# Fitting a Nanobody to an SCP Domain

Our surface belonged to an SCP domain-containing protein from Streptosporangiaceae. The patch that the nanobody came to cover combined strands bearing aromatic side chains, helices carrying charges of both signs, and several loops.

Here was the target: MTGTRPALPNATTPEFQAEALAEANAYRAKHHAPPLVMDPELNAYALERASSRSEQEKLAAGHTGLRAQTGENIFWGGDAEALPGSRAVKKWYDEIAAYDFAAAQFSPGAGHFTQLVWKASTKVGIARVAGQPGEYFETYIVFVFEERGNMQGAFADNVLPA

And here was the starting nanobody: EVQLQESGGGLVQAGGSLRLSCAASGSIALYSLHGWYRQAPGKQREVVAVINNDDFARYVDSVKGRFTISRDNAKNTVYLQMNSLKPEDTAVYYCNVDSDNNPDYEEWGKGTLVTVSS

Computed backbone of the complex, before any changes:
Amino acid sequence: MTGTRPALPNATTPEFQAEALAEANAYRAKHHAPPLVMDPELNAYALERASSRSEQEKLAAGHTGLRAQTGENIFWGGDAEALPGSRAVKKWYDEIAAYDFAAAQFSPGAGHFTQLVWKASTKVGIARVAGQPGEYFETYIVFVFEERGNMQGAFADNVLPA
Amino acid sequence: EVQLQESGGGLVQAGGSLRLSCAASGSIALYSLHGWYRQAPGKQREVVAVINNDDFARYVDSVKGRFTISRDNAKNTVYLQMNSLKPEDTAVYYCNVDSDNNPDYEEWGKGTLVTVSS
């Protein structure tokens, strides 16, 4: 495994989760999706995912090992300290600019947005790991969604316009 | 889907510099991650540098201070400036774009050979 390092420390707090969830649900409401509800088992899974993402210096693991029934949005960034959930959620939402609602199909570069607002996704797990393994302080934020979004053929029913 | 084509590889003397370019057939702004990877003969492909849409960049330790990744979304191009090249930098270099570690949304270039002579 190329570029493997120890996982970054857990940086998930109830305050972080509440803030991230509220931001996600505000965007979902604009798109007529029901609010997501945090699930304790999915929270534990999201932490496993965020930890394993941070072990790769390049996010190169892809979605290896992701459960077939869950979707996943990953954020990676850097600053002087751990980044807030709203930063990740906004970045994912801003991909709306790349989505063609009339075509109602998968759109490269819009996958975080379409998963974020996917109507049929009702549960979420939310986690953050952050730390400074070397020169750069890094934050990884993961949402795992259930039911899995971005299913081909289902975009029109699940990704509604605002 | 975007198609990626690397250029700028070649033979260079140790201590020299090269600038690799990765031209995309469509908008790279649609992808949240952009990267350069390399594979030396008989070795696994390894990350060299990654940059996200906020221009936060990370490098493998062996290239820090020598290599710089950048992107120009208007030109749909990702660059790798390689300075102070060493023989151990010899490899095929691949560019990559990725929406968020989802293998269904990842694209790879065909690679460009960099050979650094001693």

Positions were numbered sequentially along each chain, rather than by an antibody scheme. All the structures were modeled, so take every effect on binding as a prediction, not a measurement. Each trial mutated the best design so far, the parent sequence, beginning with a nanobody that could not be placed reliably on the target.

## Trial 1

We began with S to N at position 32, N to D at position 53 and S to Y at position 99, and predicted binding was improved. A defined pose emerged. In CDR3, Y99 packed against target E95, G109 and H112, hydrogen bonding to E95, H112 and the backbone of G111 and H112. In CDR2, the backbone of D53 bonded to target K91, though its charge sat near E95. In CDR1, N32 only grazed target L59 and H112. Although no single mutation could claim the credit, all three entered the parent sequence.

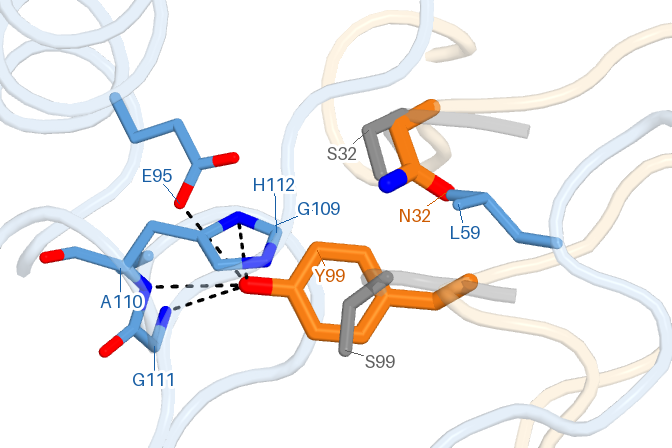
S to Y at position 99 and S to N at position 32, with old side chains gray, new ones orange, and target residues including L59, E95 and H112 blue. These views use one predicted model apiece and draw its polar contacts as dashes; a bond that most other predictions lack is treated as absent in the text.

## Trial 2

D to T at position 53 with Y to L at position 99 scored below the parent sequence. The pose became uncertain. Threonine removed a like charge near target E95, but leucine lacked the ring and hydroxyl that tyrosine had offered E95 and H112, a loss that may have outweighed any relief.

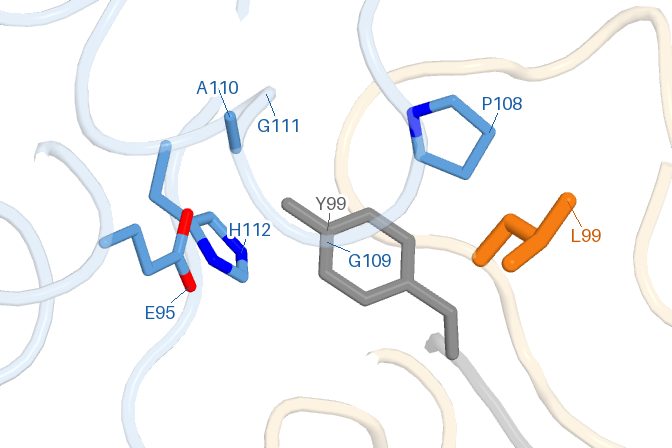
Y to L at position 99, beside target E95, G109 and H112.

## Trial 3

N to F at position 52 and Y to L at position 105 were strongly disfavored by the calculation. In CDR2, N52 had packed against target W76 and bonded to its backbone, while Y105 in CDR3 had rested on target F106 and P108. No dependable pose remained. A phenylalanine side chain could not supply that hydrogen bond, which was one plausible cause.

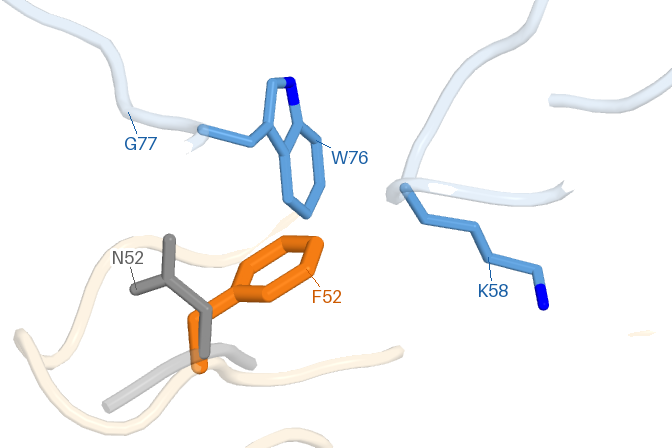
N to F at position 52, overlaid on the parent pose near target K58, W76 and G77.

## Trial 4

With L to P at position 33 and N to K at position 52, predicted binding was greatly reduced. Both original residues, one in CDR1 and one in CDR2, had leaned on target W76, and the variant found no clear placement. Proline may have distorted the backbone, and lysine may have been too long for the site.

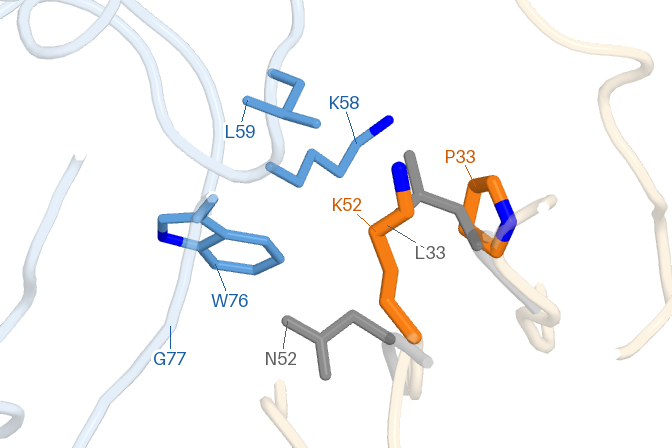
N to K at position 52 and L to P at position 33, overlaid on the parent pose near target L59 and W76.

## Trial 5

Next came D to S at position 54 with Y to L at position 99, predicted to be highly damaging. D54 in CDR2 had packed against target F75 and formed salt bridges with R87 and K91. Neutral serine could not replace that charge, so two anchors probably weakened together, leaving the pose unresolved.

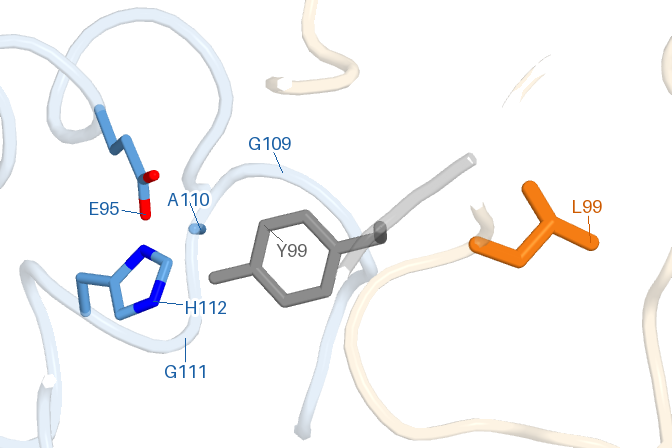
Y to L at position 99, overlaid on the parent pose beside target E95 and H112.

## Trial 6

A to F at position 29, L to H at position 30 and Y to E at position 99 together scored far below the parent sequence. In CDR1, A29 had made no lasting contact, while L30 had shared a backbone hydrogen bond with target G109. The pose was now unreliable, perhaps because glutamate brought negative charge toward target E95.

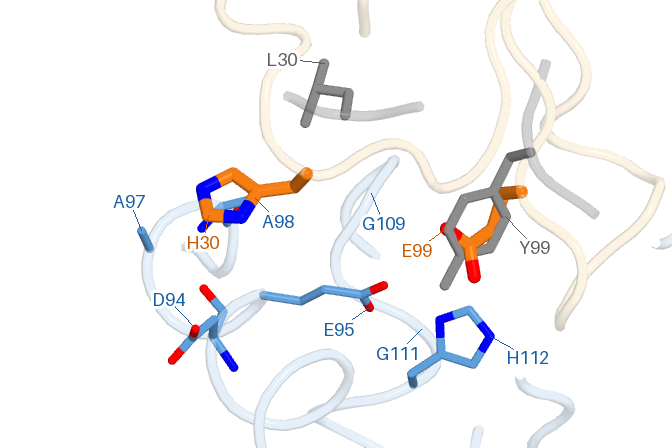
Y to E at position 99 and L to H at position 30, near target E95, A98, G109 and H112.

## Trial 7

L to I at position 30, Y to E at position 99 and D to V at position 100 sharply reduced predicted binding. No convincing complex emerged. D100 in CDR3 had hydrogen bonded to target H63 and H112, which valine's side chain could not do. With the tyrosine also gone, H112 presumably lost two partners.

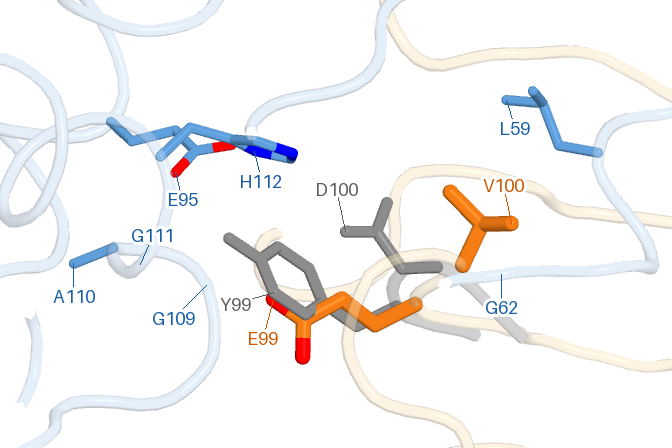
Y to E at position 99 and D to V at position 100, near target G62, E95 and H112.

## Trial 8

A single mutation, N to Q at position 32, was strongly disfavored by the calculation. N32 had only brushed target L59 and H112, so its contacts did not explain why the pose became uncertain. Possibly there was no room for an extra methylene group.

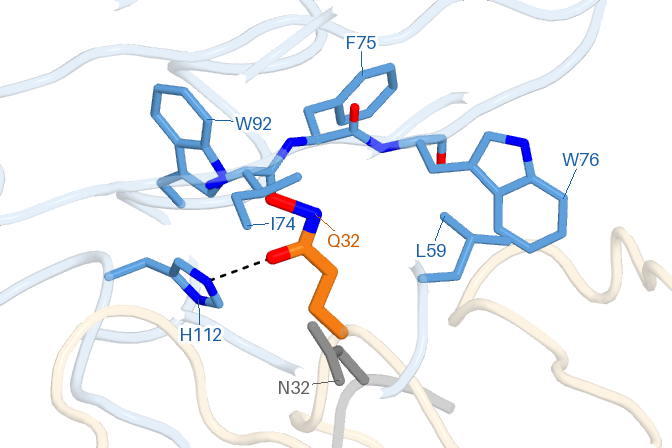
N to Q at position 32, among target L59, W76 and H112.

## Trial 9

R to N at position 58 scored below the parent sequence. This CDR2 arginine had lain against target M1, W76 and Y136, forming salt bridges with E57 and E138 despite nearby R5. Asparagine kept the W76 contact and hydrogen bonded to E138. Elsewhere, binder V47 gained packing against target K58, but binder K64 lost its packing and salt bridge with E135, and binder D54 its packing against R87. The acidic site apparently preferred a long, positive side chain.

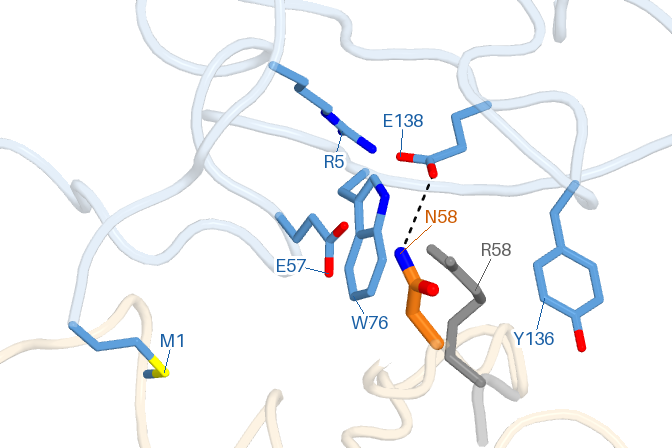
R to N at position 58, near target E57, W76, Y136 and E138.

## Trial 10

L to F at position 30 was predicted to be very damaging. The nanobody no longer had a trustworthy placement. Leucine's bond to target G109 had involved only backbone atoms, so the contacts offered no direct explanation, although a bulky ring might have displaced CDR1.

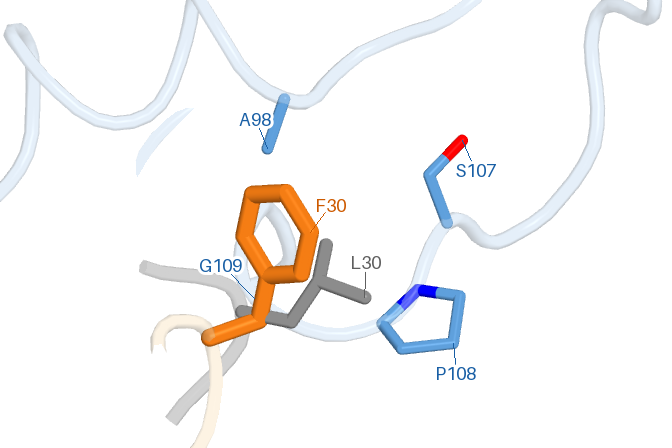
L to F at position 30, beside target A98, P108 and G109.

## Trial 11

For L to K at position 33, Y to E at position 99 and N to D at position 101, predicted binding fell steeply. L33 had touched target W76, and N101 in CDR3 had contacted target A60 and bonded to the L59 backbone. Charging three neutral interface positions left no clear pose, and their individual effects could not be separated.

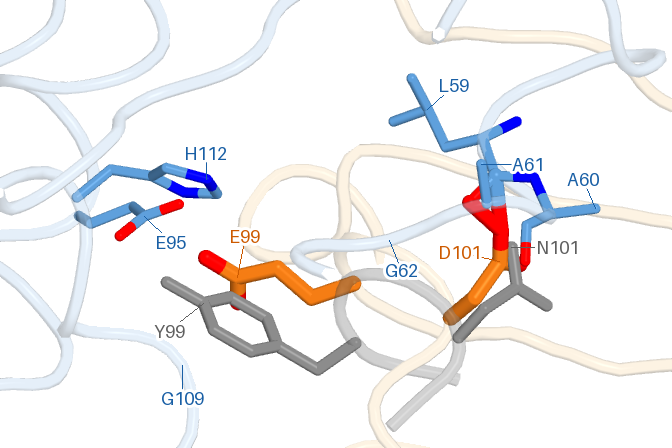
Y to E at position 99 and N to D at position 101, near target L59, A60, E95 and H112.

## Trial 12

R to K at position 58 was favored by the calculation and joined the parent sequence. Lysine preserved the packing against target M1, W76 and Y136 and the salt bridges to E57 and E138, still close to R5. Binder L30 also gained contact with target A98. Length and positive charge again seemed suitable, though the unchanged local contacts did not explain lysine's advantage.

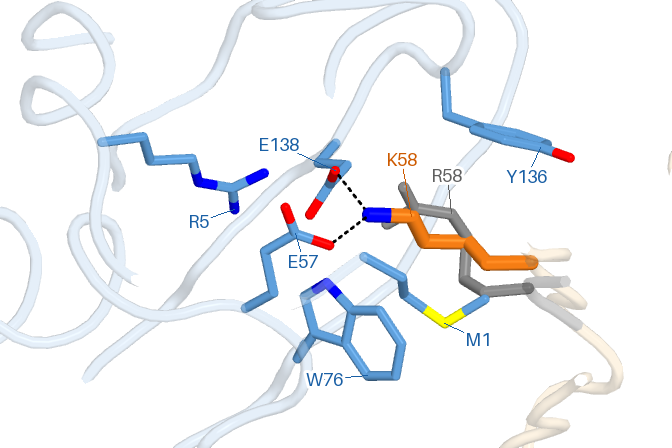
R to K at position 58, among target M1, E57, W76, Y136 and E138.

## Trial 13

K to R at position 58, Y to L at position 105 and E to D at position 106 scored far below the new parent sequence. The pose was indeterminate. Arginine had supported a pose before, which cast suspicion on the CDR3 mutations or the combination. There, Y105 had packed against target F106 and P108, whereas binder E106 had made no stable contact.

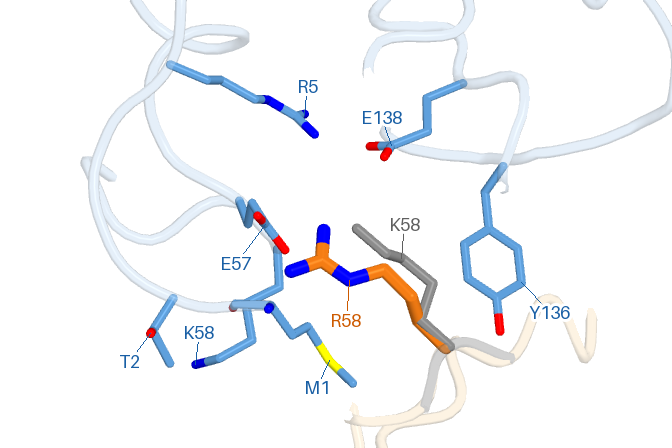
K to R at position 58, overlaid on the parent pose near target E57, Y136 and E138.

## Trial 14

N to D at position 102 with Y to L at position 105 was predicted to be advantageous, and both were carried forward. Neither residue at CDR3 position 102 held a steady contact, and L105 merely skimmed target F106 and P108. Binder K58 gained packing against target E138, but the contacts hardly accounted for the improvement. Tyrosine was dispensable here, suggesting that the accompanying mutations mattered in trials 3 and 13.

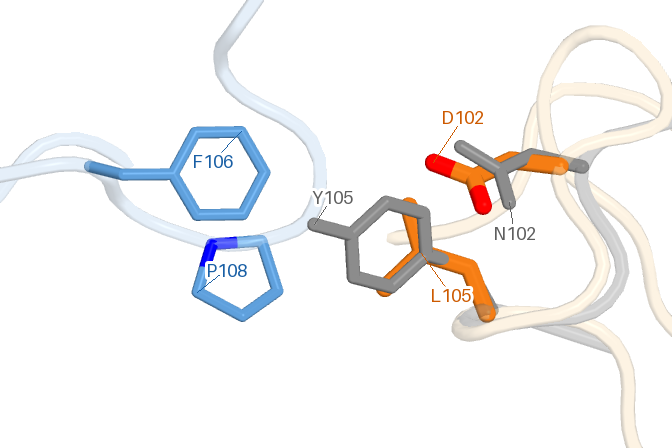
Y to L at position 105 and N to D at position 102, with target F106 and P108.

## Trial 15

F to Y at position 56, Y to F at position 59 and Y to D at position 99 were heavily disfavored by the calculation. In CDR2, F56 had nestled against target W76, G77, G78, Y136 and E138, while Y59 had scarcely reached M1 and Y136. No reliable pose survived. The added hydroxyl may have crowded the strands, or aspartate may have repelled target E95.

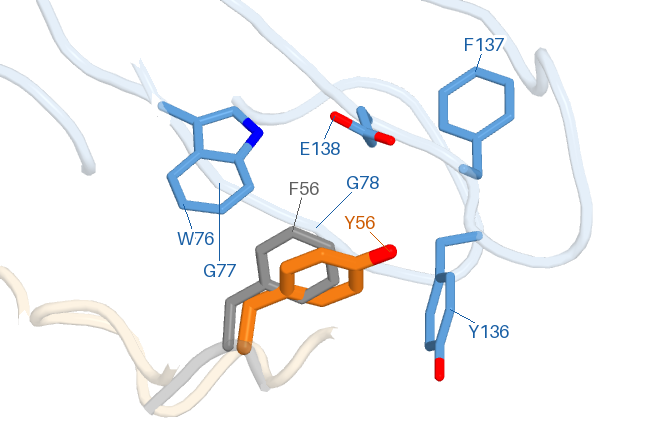
F to Y at position 56, overlaid on the parent pose against target W76, G77, G78 and Y136.

## Trial 16

With N to D at position 52, predicted binding was greatly reduced. The nanobody adopted a different pose, in which D52 had no steady partner. Although similar in size, aspartate added a charge and lacked the amide donor, which probably cost the hydrogen bond to the backbone of target W76.

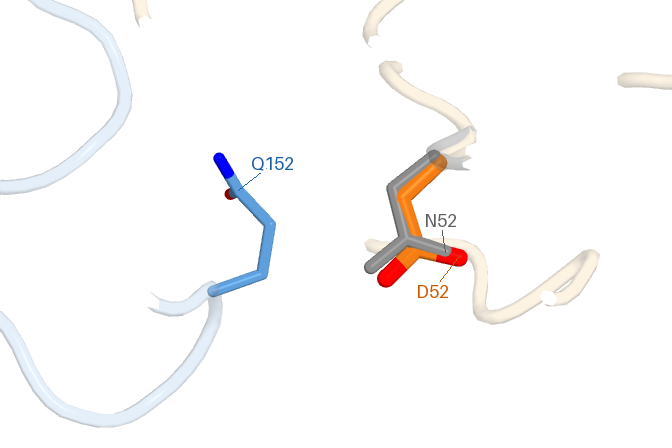
N to D at position 52, with the parent binder laid onto the new pose and target Q152 drawn.

## What the predictions favored

The best design came from trial 14 and scored far above the start. It carried N32, D53, K58, Y99, D102 and L105.

Its sequence was: EVQLQESGGGLVQAGGSLRLSCAASGSIALYNLHGWYRQAPGKQREVVAVINDDDFAKYVDSVKGRFTISRDNAKNTVYLQMNSLKPEDTAVYYCNVDYDNDPDLEEWGKGTLVTVSS

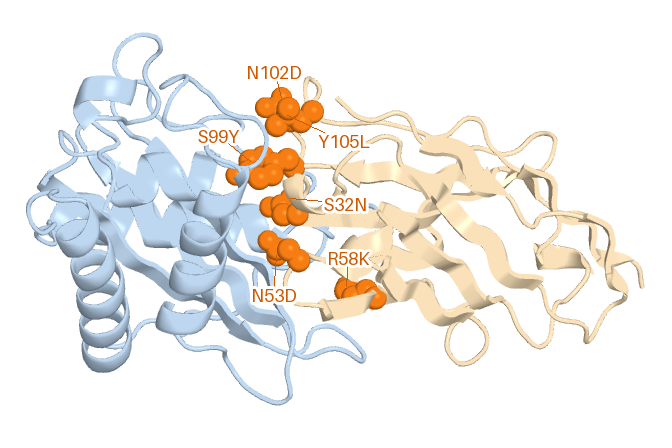
The whole final complex, with the target pale blue, the binder pale orange, and side chains that differed from the start as orange spheres.

So what did this target want? Around target W76 and the strands, the predictions favored hydrophobic packing from binder L33 and F56, and a neutral amide at position 52. Nearby they favored complementary charges: binder D54 facing target R87 and K91, and a long positive residue at position 58, preferably lysine, facing target E57 and E138. Binder V47 and V50 packed against target K58, and framework K64 paired with target E135.

Around target H112, the favored arrangement was tyrosine at binder position 99, offering packing and hydrogen bonds, with polar D100 beside it and N101 reaching target A60. The case for positions 33, 54, 56 and 99 to 101 rested on modeled contacts and combined mutations.

As for what to avoid, every variant with leucine or an acid at position 99 was disfavored. Single mutations argued more directly against aspartate at 52, asparagine at 58, glutamine at 32 and phenylalanine at 30. At those last two positions, the predictions favored keeping the smaller side chain, even though its contacts looked slight.